Fitting a nanobody to FMN hydrolase

An alanine near the end of a helix lies at the heart of this site, its small side chain leaving the backbone within a binder's reach. The target is FMN hydrolase, also called 5-amino-6-(5-phospho-D-ribitylamino)uracil phosphatase, from Pseudomonadota, and the binder is a nanobody of 112 residues.

Target sequence: MNIVFDFGGVLFRWQPHEFFPRLLPQRANSEAATSALVADFFQGFTGDWGDFDRGVVDEVRLAQRIAWRTGLALAEVQTIIDAVPNELQPLPHTQPLLNRLRERGHRLFFLSNMPKPYAAHLERTQPLSDWFVDGIFSSRIGIIKPEPAIFHRATAQFGIAPADTVFIDDYLMNVKAASAIGWHGIHFLSASQCESNLAARGLL

Starting nanobody: EVQLVESGGGLVQAGGSLRLSCVASGITISGDLMAWYRQPPGNERDWVATIDEDFTYYADSVKGRFTVSRDNAKNTLYLQMNSLEPEDTATYYCWDVTKDIWGQGTLVTVSS

All structures and binding outcomes here are computer predictions rather than measurements. Numbering runs sequentially along each chain, without an antibody scheme.

That alanine is the target's A180. At the start, the nanobody's W47 and T50 hydrogen bond to its backbone, and Y37 bonds to the backbone of the target's S179. The target's P148, H152, K176 and I181 lie around them. Each round mutates the template, meaning the best design so far.

1. What does V to L at position 97 do? The modelled interaction gets much weaker, and the template keeps valine. V97, in the nanobody's CDR3 loop, rests against the target's K176 and A180, whereas the leucine variant cannot be placed reliably on the target. Both side chains are hydrophobic, so leucine's extra bulk is a plausible cause.

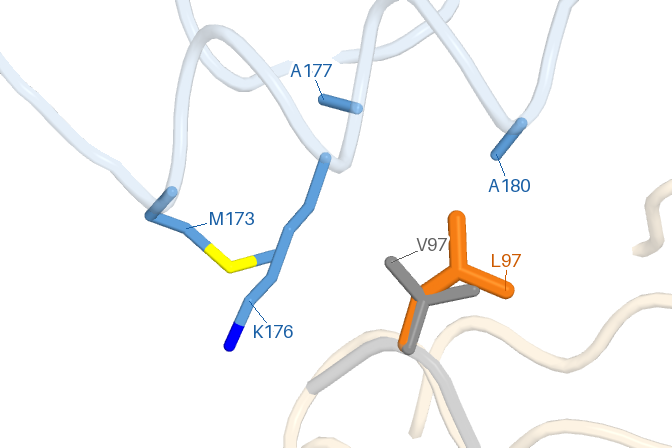
V to L at position 97, laid onto the template's pose, with the old side chain gray, the new one orange and target residues M173, K176, A177 and A180 blue. Here and below, any dashes link polar atoms that lie close in one sampled model; the text counts only contacts that most of the models share.

2. How does T to D at position 50 fare? It greatly weakens the modelled interaction and is dropped. T50 in CDR2 both touches the target's A180 and hydrogen bonds to its backbone. No dependable binding position emerges with aspartate, which may suffer from burying a charge and from being unable to donate a hydrogen bond as threonine's hydroxyl can.

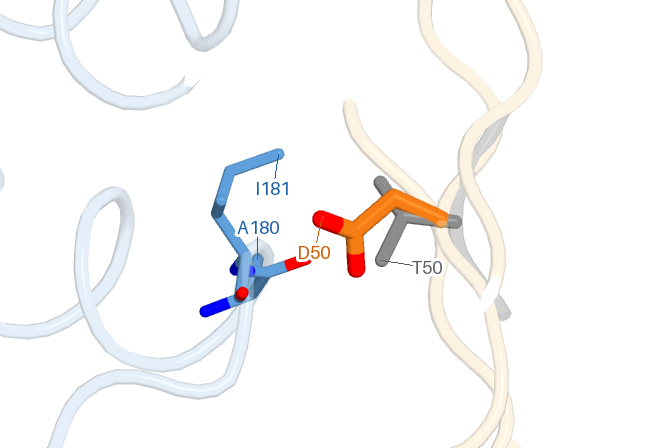
T to D at position 50, overlaid on the template's pose beside target residues A180 and I181.

3. What about T to Y at position 50? Again the modelled interaction is far weaker, so threonine stays. The close fit against the target's A180 gives way to an uncertain arrangement. Tyrosine has a hydroxyl too, but carries it at the end of a large ring that probably cannot fit where threonine does.

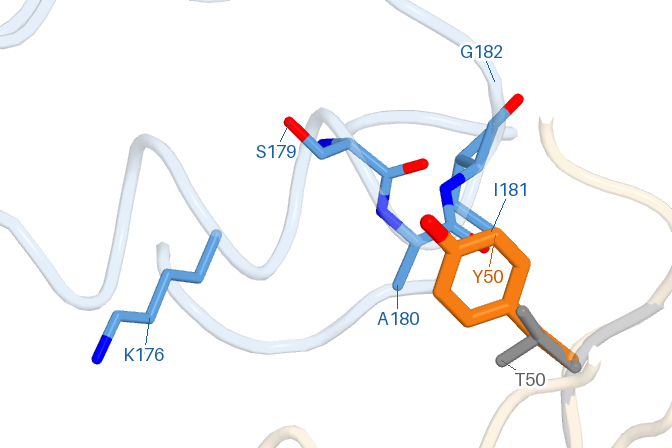
T to Y at position 50, laid onto the template's pose near target residues S179, A180, I181 and G182.

4. What follows from T to N at position 98? The modelled interaction is about as strong as before, and the template is unchanged. T98 in CDR3 only grazes the target's M173, and asparagine brushes M173 and K176 just as lightly. Exchanging small polar residues at the rim seems to matter little.

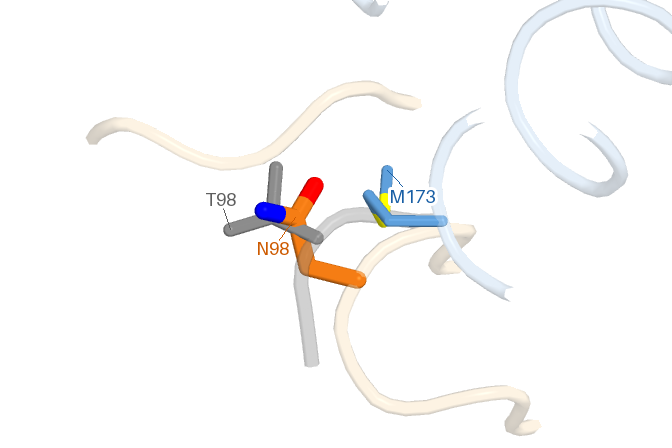
T to N at position 98, beside target residue M173.

5. What happens with Y to I at position 57 together with V to W at position 97? The pair makes the modelled interaction much weaker, and neither is kept. In the template, Y57 of CDR2 lies across the target's P148, H152 and I181, while V97 meets K176 and A180. The variant's contacts cannot be trusted. One mutation removes a ring and the other adds considerable bulk, and this round alone cannot separate their effects.

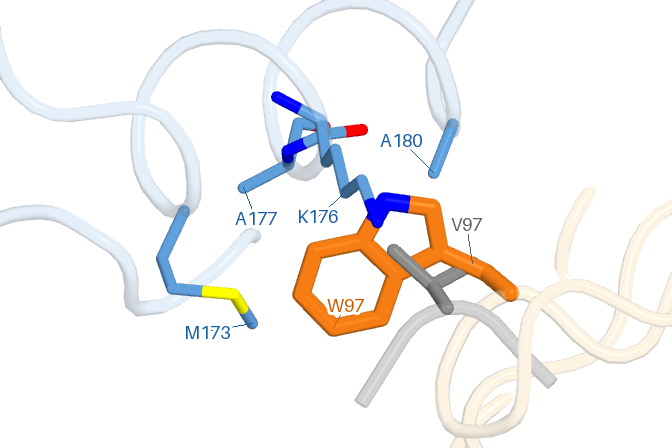
V to W at position 97, with target residues M173, K176, A177 and A180.

6. What does Y to I at position 57 do alone? A far weaker modelled interaction results, and tyrosine remains. Without the ring that spans the target's P148, H152 and I181, the nanobody finds no convincing position, perhaps because isoleucine is too short to cover that surface. This mutation could account for round 5, leaving tryptophan's own effect at position 97 unknown.

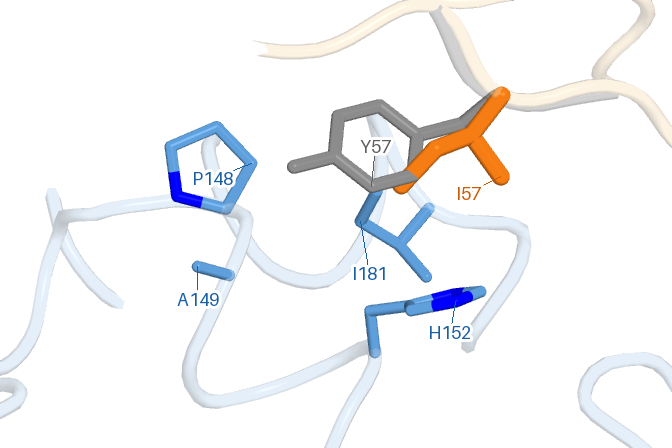
Y to I at position 57, overlaid on the template's pose with target residues P148, A149, H152 and I181.

7. How does D to Y at position 52 combine with T to N at position 98? The modelled interaction gets stronger, and both mutations enter the template. Y52 in CDR2 leans on the target's P148, as aspartate does before it. N98 skims the target's M173 and K176, and V97 loses its contact with A180. Since N98 alone changes little in round 4, tyrosine is the likely source of the gain: an aromatic face generally suits a proline ring better than a carboxylate does.

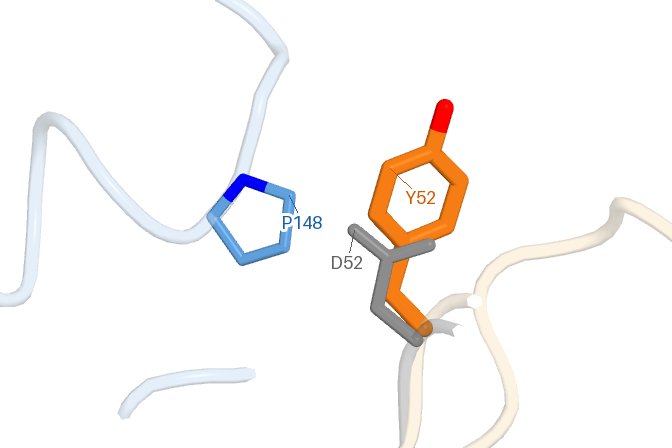
D to Y at position 52, beside target residue P148.

8. What comes of L to P at position 33? The modelled interaction weakens sharply, and the template stands. L33 in CDR1 sits against the target's P148 and A177, but the proline variant has no well-defined placement. Proline reaches less far, restricts the backbone and lacks an amide hydrogen, any of which could disturb the binding surface.

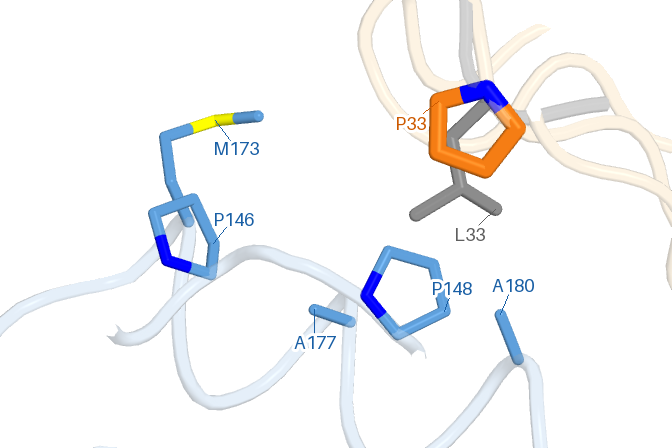
L to P at position 33, with target residues P146, P148, M173, A177 and A180.

9. What is the effect of V to I at position 97? It leaves the modelled interaction much weaker and is discarded. In the current template, V97 touches the target's M173 and K176, and its backbone hydrogen bonds to K176. Isoleucine yields no reliable complex. It keeps valine's branching near the backbone and adds just one carbon, so, taken with leucine, it suggests a tight limit on size.

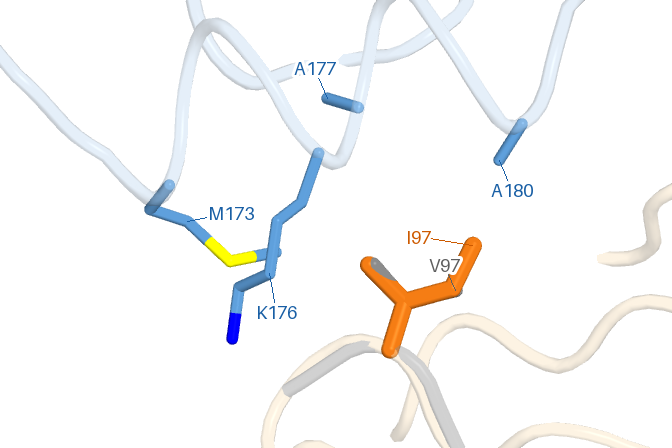
V to I at position 97, laid onto the template's pose among target residues M173, K176, A177 and A180.

10. How does the design respond to Y to S at position 57? Its modelled interaction becomes far weaker, so serine is set aside. Tyrosine covers the target's P148, H152 and I181, while the variant's position is unresolved. Serine offers a hydroxyl without the ring, and presumably lacks both the reach and the surface for this patch.

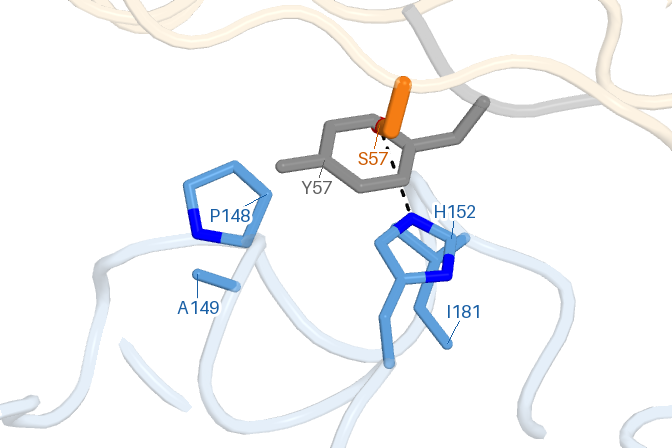
Y to S at position 57, with target residues P148, A149, H152 and I181.

11. And Y to W at position 57? Here too the modelled interaction is much weaker, and the template retains tyrosine. No credible arrangement replaces the contacts with the target's P148, H152 and I181. Being aromatic is apparently not enough, and tryptophan's wider double ring may be a poor match for the space.

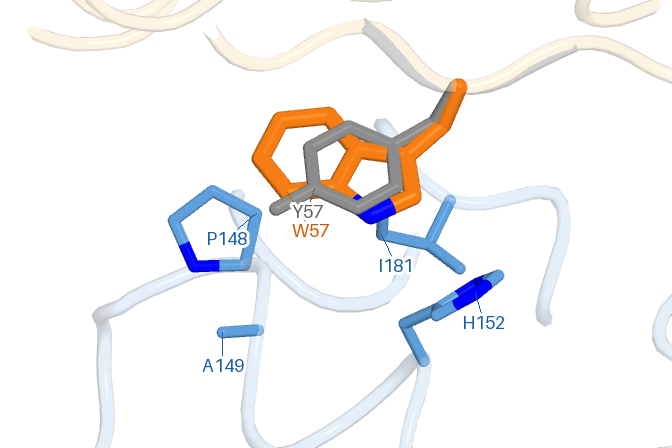
Y to W at position 57, overlaid on the template's pose near target residues P148, A149, H152 and I181.

12. What does F to L at position 55 bring? A stronger modelled interaction, and leucine joins the template. Neither side chain at this CDR2 position makes steady contact with the target, although elsewhere the nanobody's W95 picks up a contact with the target's A180, one also seen in the starting design. Local contacts do not explain the gain, which may be indirect.

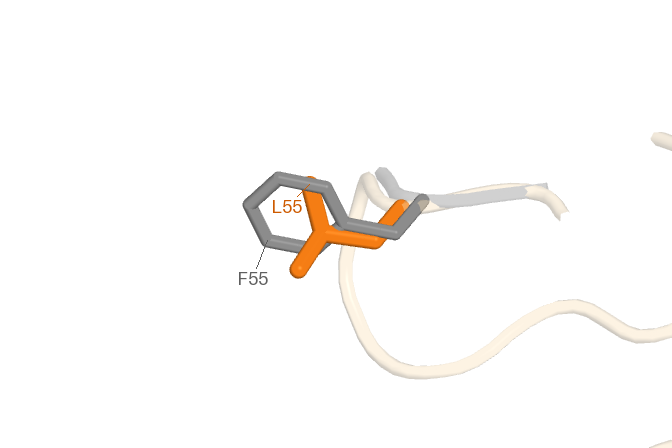
F to L at position 55, with no target residue close enough to be drawn.

13. How does Y to I at position 57 behave in this template? The modelled interaction gets much weaker, and the mutation is not carried forward. Y57 now reaches the target's P148, A149, H152 and I181, whereas isoleucine holds only P148 and H152. The nanobody's L55 comes into contact with P148 and A149 without making up the loss. This hints that the ring matters as a bridge to I181 on the other target helix.

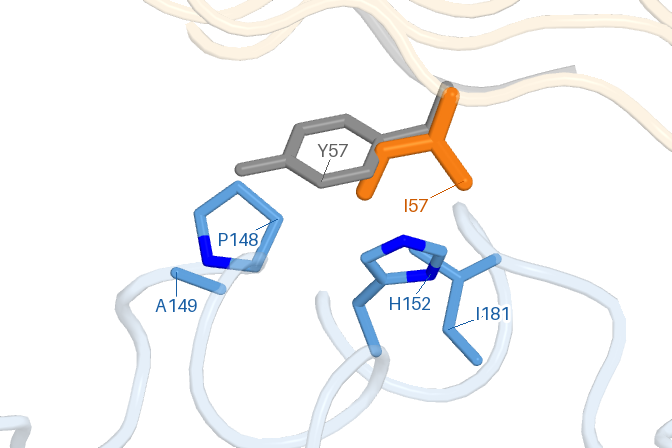
Y to I at position 57, with target residues P148, A149, H152 and I181.

14. What about Y to L at position 57? This weakens the modelled interaction greatly, leaving the template as it is. Tyrosine's spread over the target's P148, A149, H152 and I181 gives way to no trustworthy fit. Leucine is hydrophobic, but like isoleucine it probably cannot stand in for a long, flat ring with a polar tip.

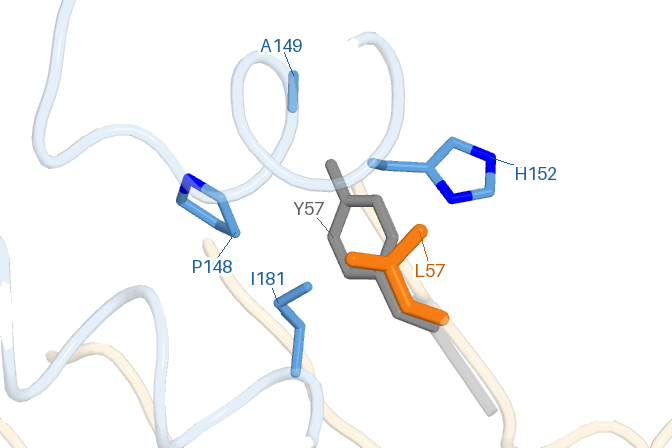
Y to L at position 57, beside target residues P148, A149, H152 and I181.

15. What happens with L to I at position 33? The modelled interaction grows stronger, and this variant becomes the template. Leucine at this stage touches the target's P148, M173 and A177. Isoleucine keeps P148 and M173 and gives up A177, while the nanobody's N98 settles against M173. The side chains are equal in size, so shape is the likely reason, possibly through a better fit around the methionine.

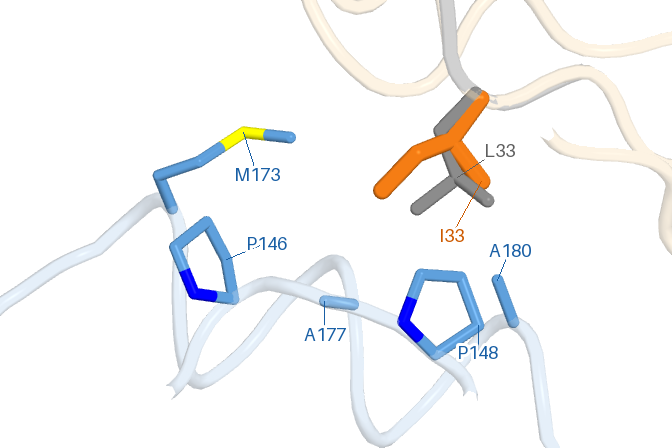
L to I at position 33, with target residues P146, P148, M173, A177 and A180.

16. How does W to Q at position 95 turn out? The modelled interaction is far weaker, and tryptophan is retained. W95 in CDR3 lies along the target's K176, S179 and A180, and with glutamine the nanobody cannot be positioned with confidence. A smaller, flexible, polar side chain is unlikely to replace that broad cover over the helix.

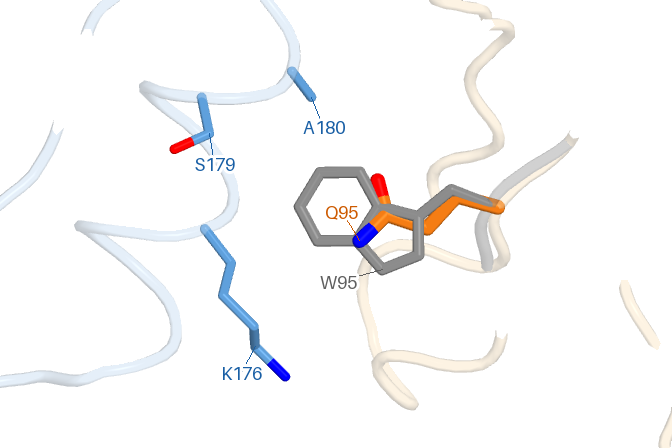
W to Q at position 95, laid onto the template's pose with target residues K176, S179 and A180.

17. What does Y to R at position 52 do? It makes the modelled interaction much weaker, so tyrosine stays. Y52 now rests on the target's E147 and P148. Arginine could in principle pair with the glutamate, yet no settled complex is predicted. Together with the earlier aspartate, this suggests that a ring against the proline counts for more than a charge of either sign.

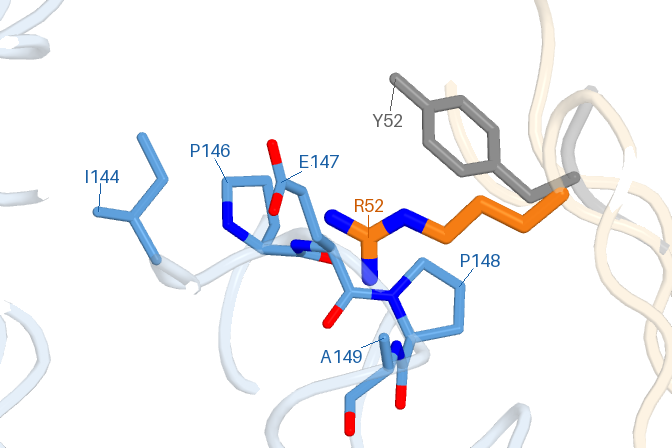
Y to R at position 52, overlaid on the template's pose with target residues I144, P146, E147, P148 and A149.

The best design overall is the template from round 15: EVQLVESGGGLVQAGGSLRLSCVASGITISGDIMAWYRQPPGNERDWVATIYEDLTYYADSVKGRFTVSRDNAKNTLYLQMNSLEPEDTATYYCWDVNKDIWGQGTLVTVSS

It carries L to I at position 33, D to Y at position 52, F to L at position 55 and T to N at position 98. Its modelled interaction is far stronger than that of the starting nanobody, and its interface is predicted with confidence.

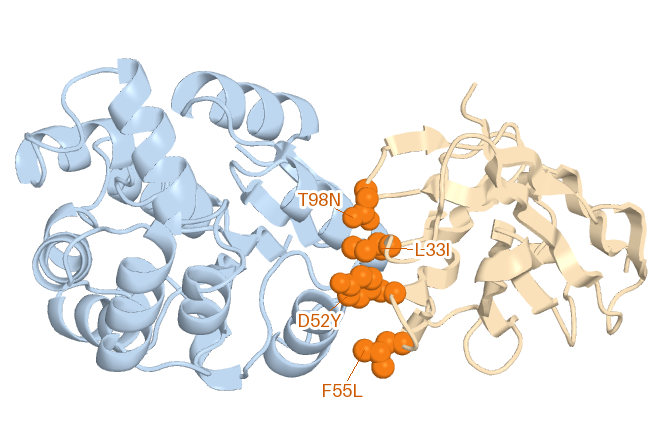
The whole final complex, with the target pale blue, the nanobody pale orange and the side chains that differ from the start as orange spheres.

What, then, does this target want from a binder? The predictions favor hydrogen bonds to its exposed backbone, surrounded by closely fitted aromatic and hydrophobic side chains. The nanobody's Y37 bonds to the target's S179, while W47 and a small, neutral T50 bond to A180. Along the same target helix, a broad W95 covers K176, S179 and A180. A compact V97 and the neighboring N98 touch the target's M173 and bond through their backbones to K176, which the nanobody's D100 also contacts.

Around the target's P148, the predictions favor isoleucine at nanobody position 33 and tyrosines at 52 and 57, with leucine preferred to phenylalanine just off the interface at 55. Y57 spans both target helices and, in the final design, hydrogen bonds to the backbone of A149. The same predictions argue against aliphatic, small or larger aromatic replacements at 57, aspartate or a bulky ring at 50, charged residues at 52, proline at 33, glutamine at 95 and even one added carbon at 97.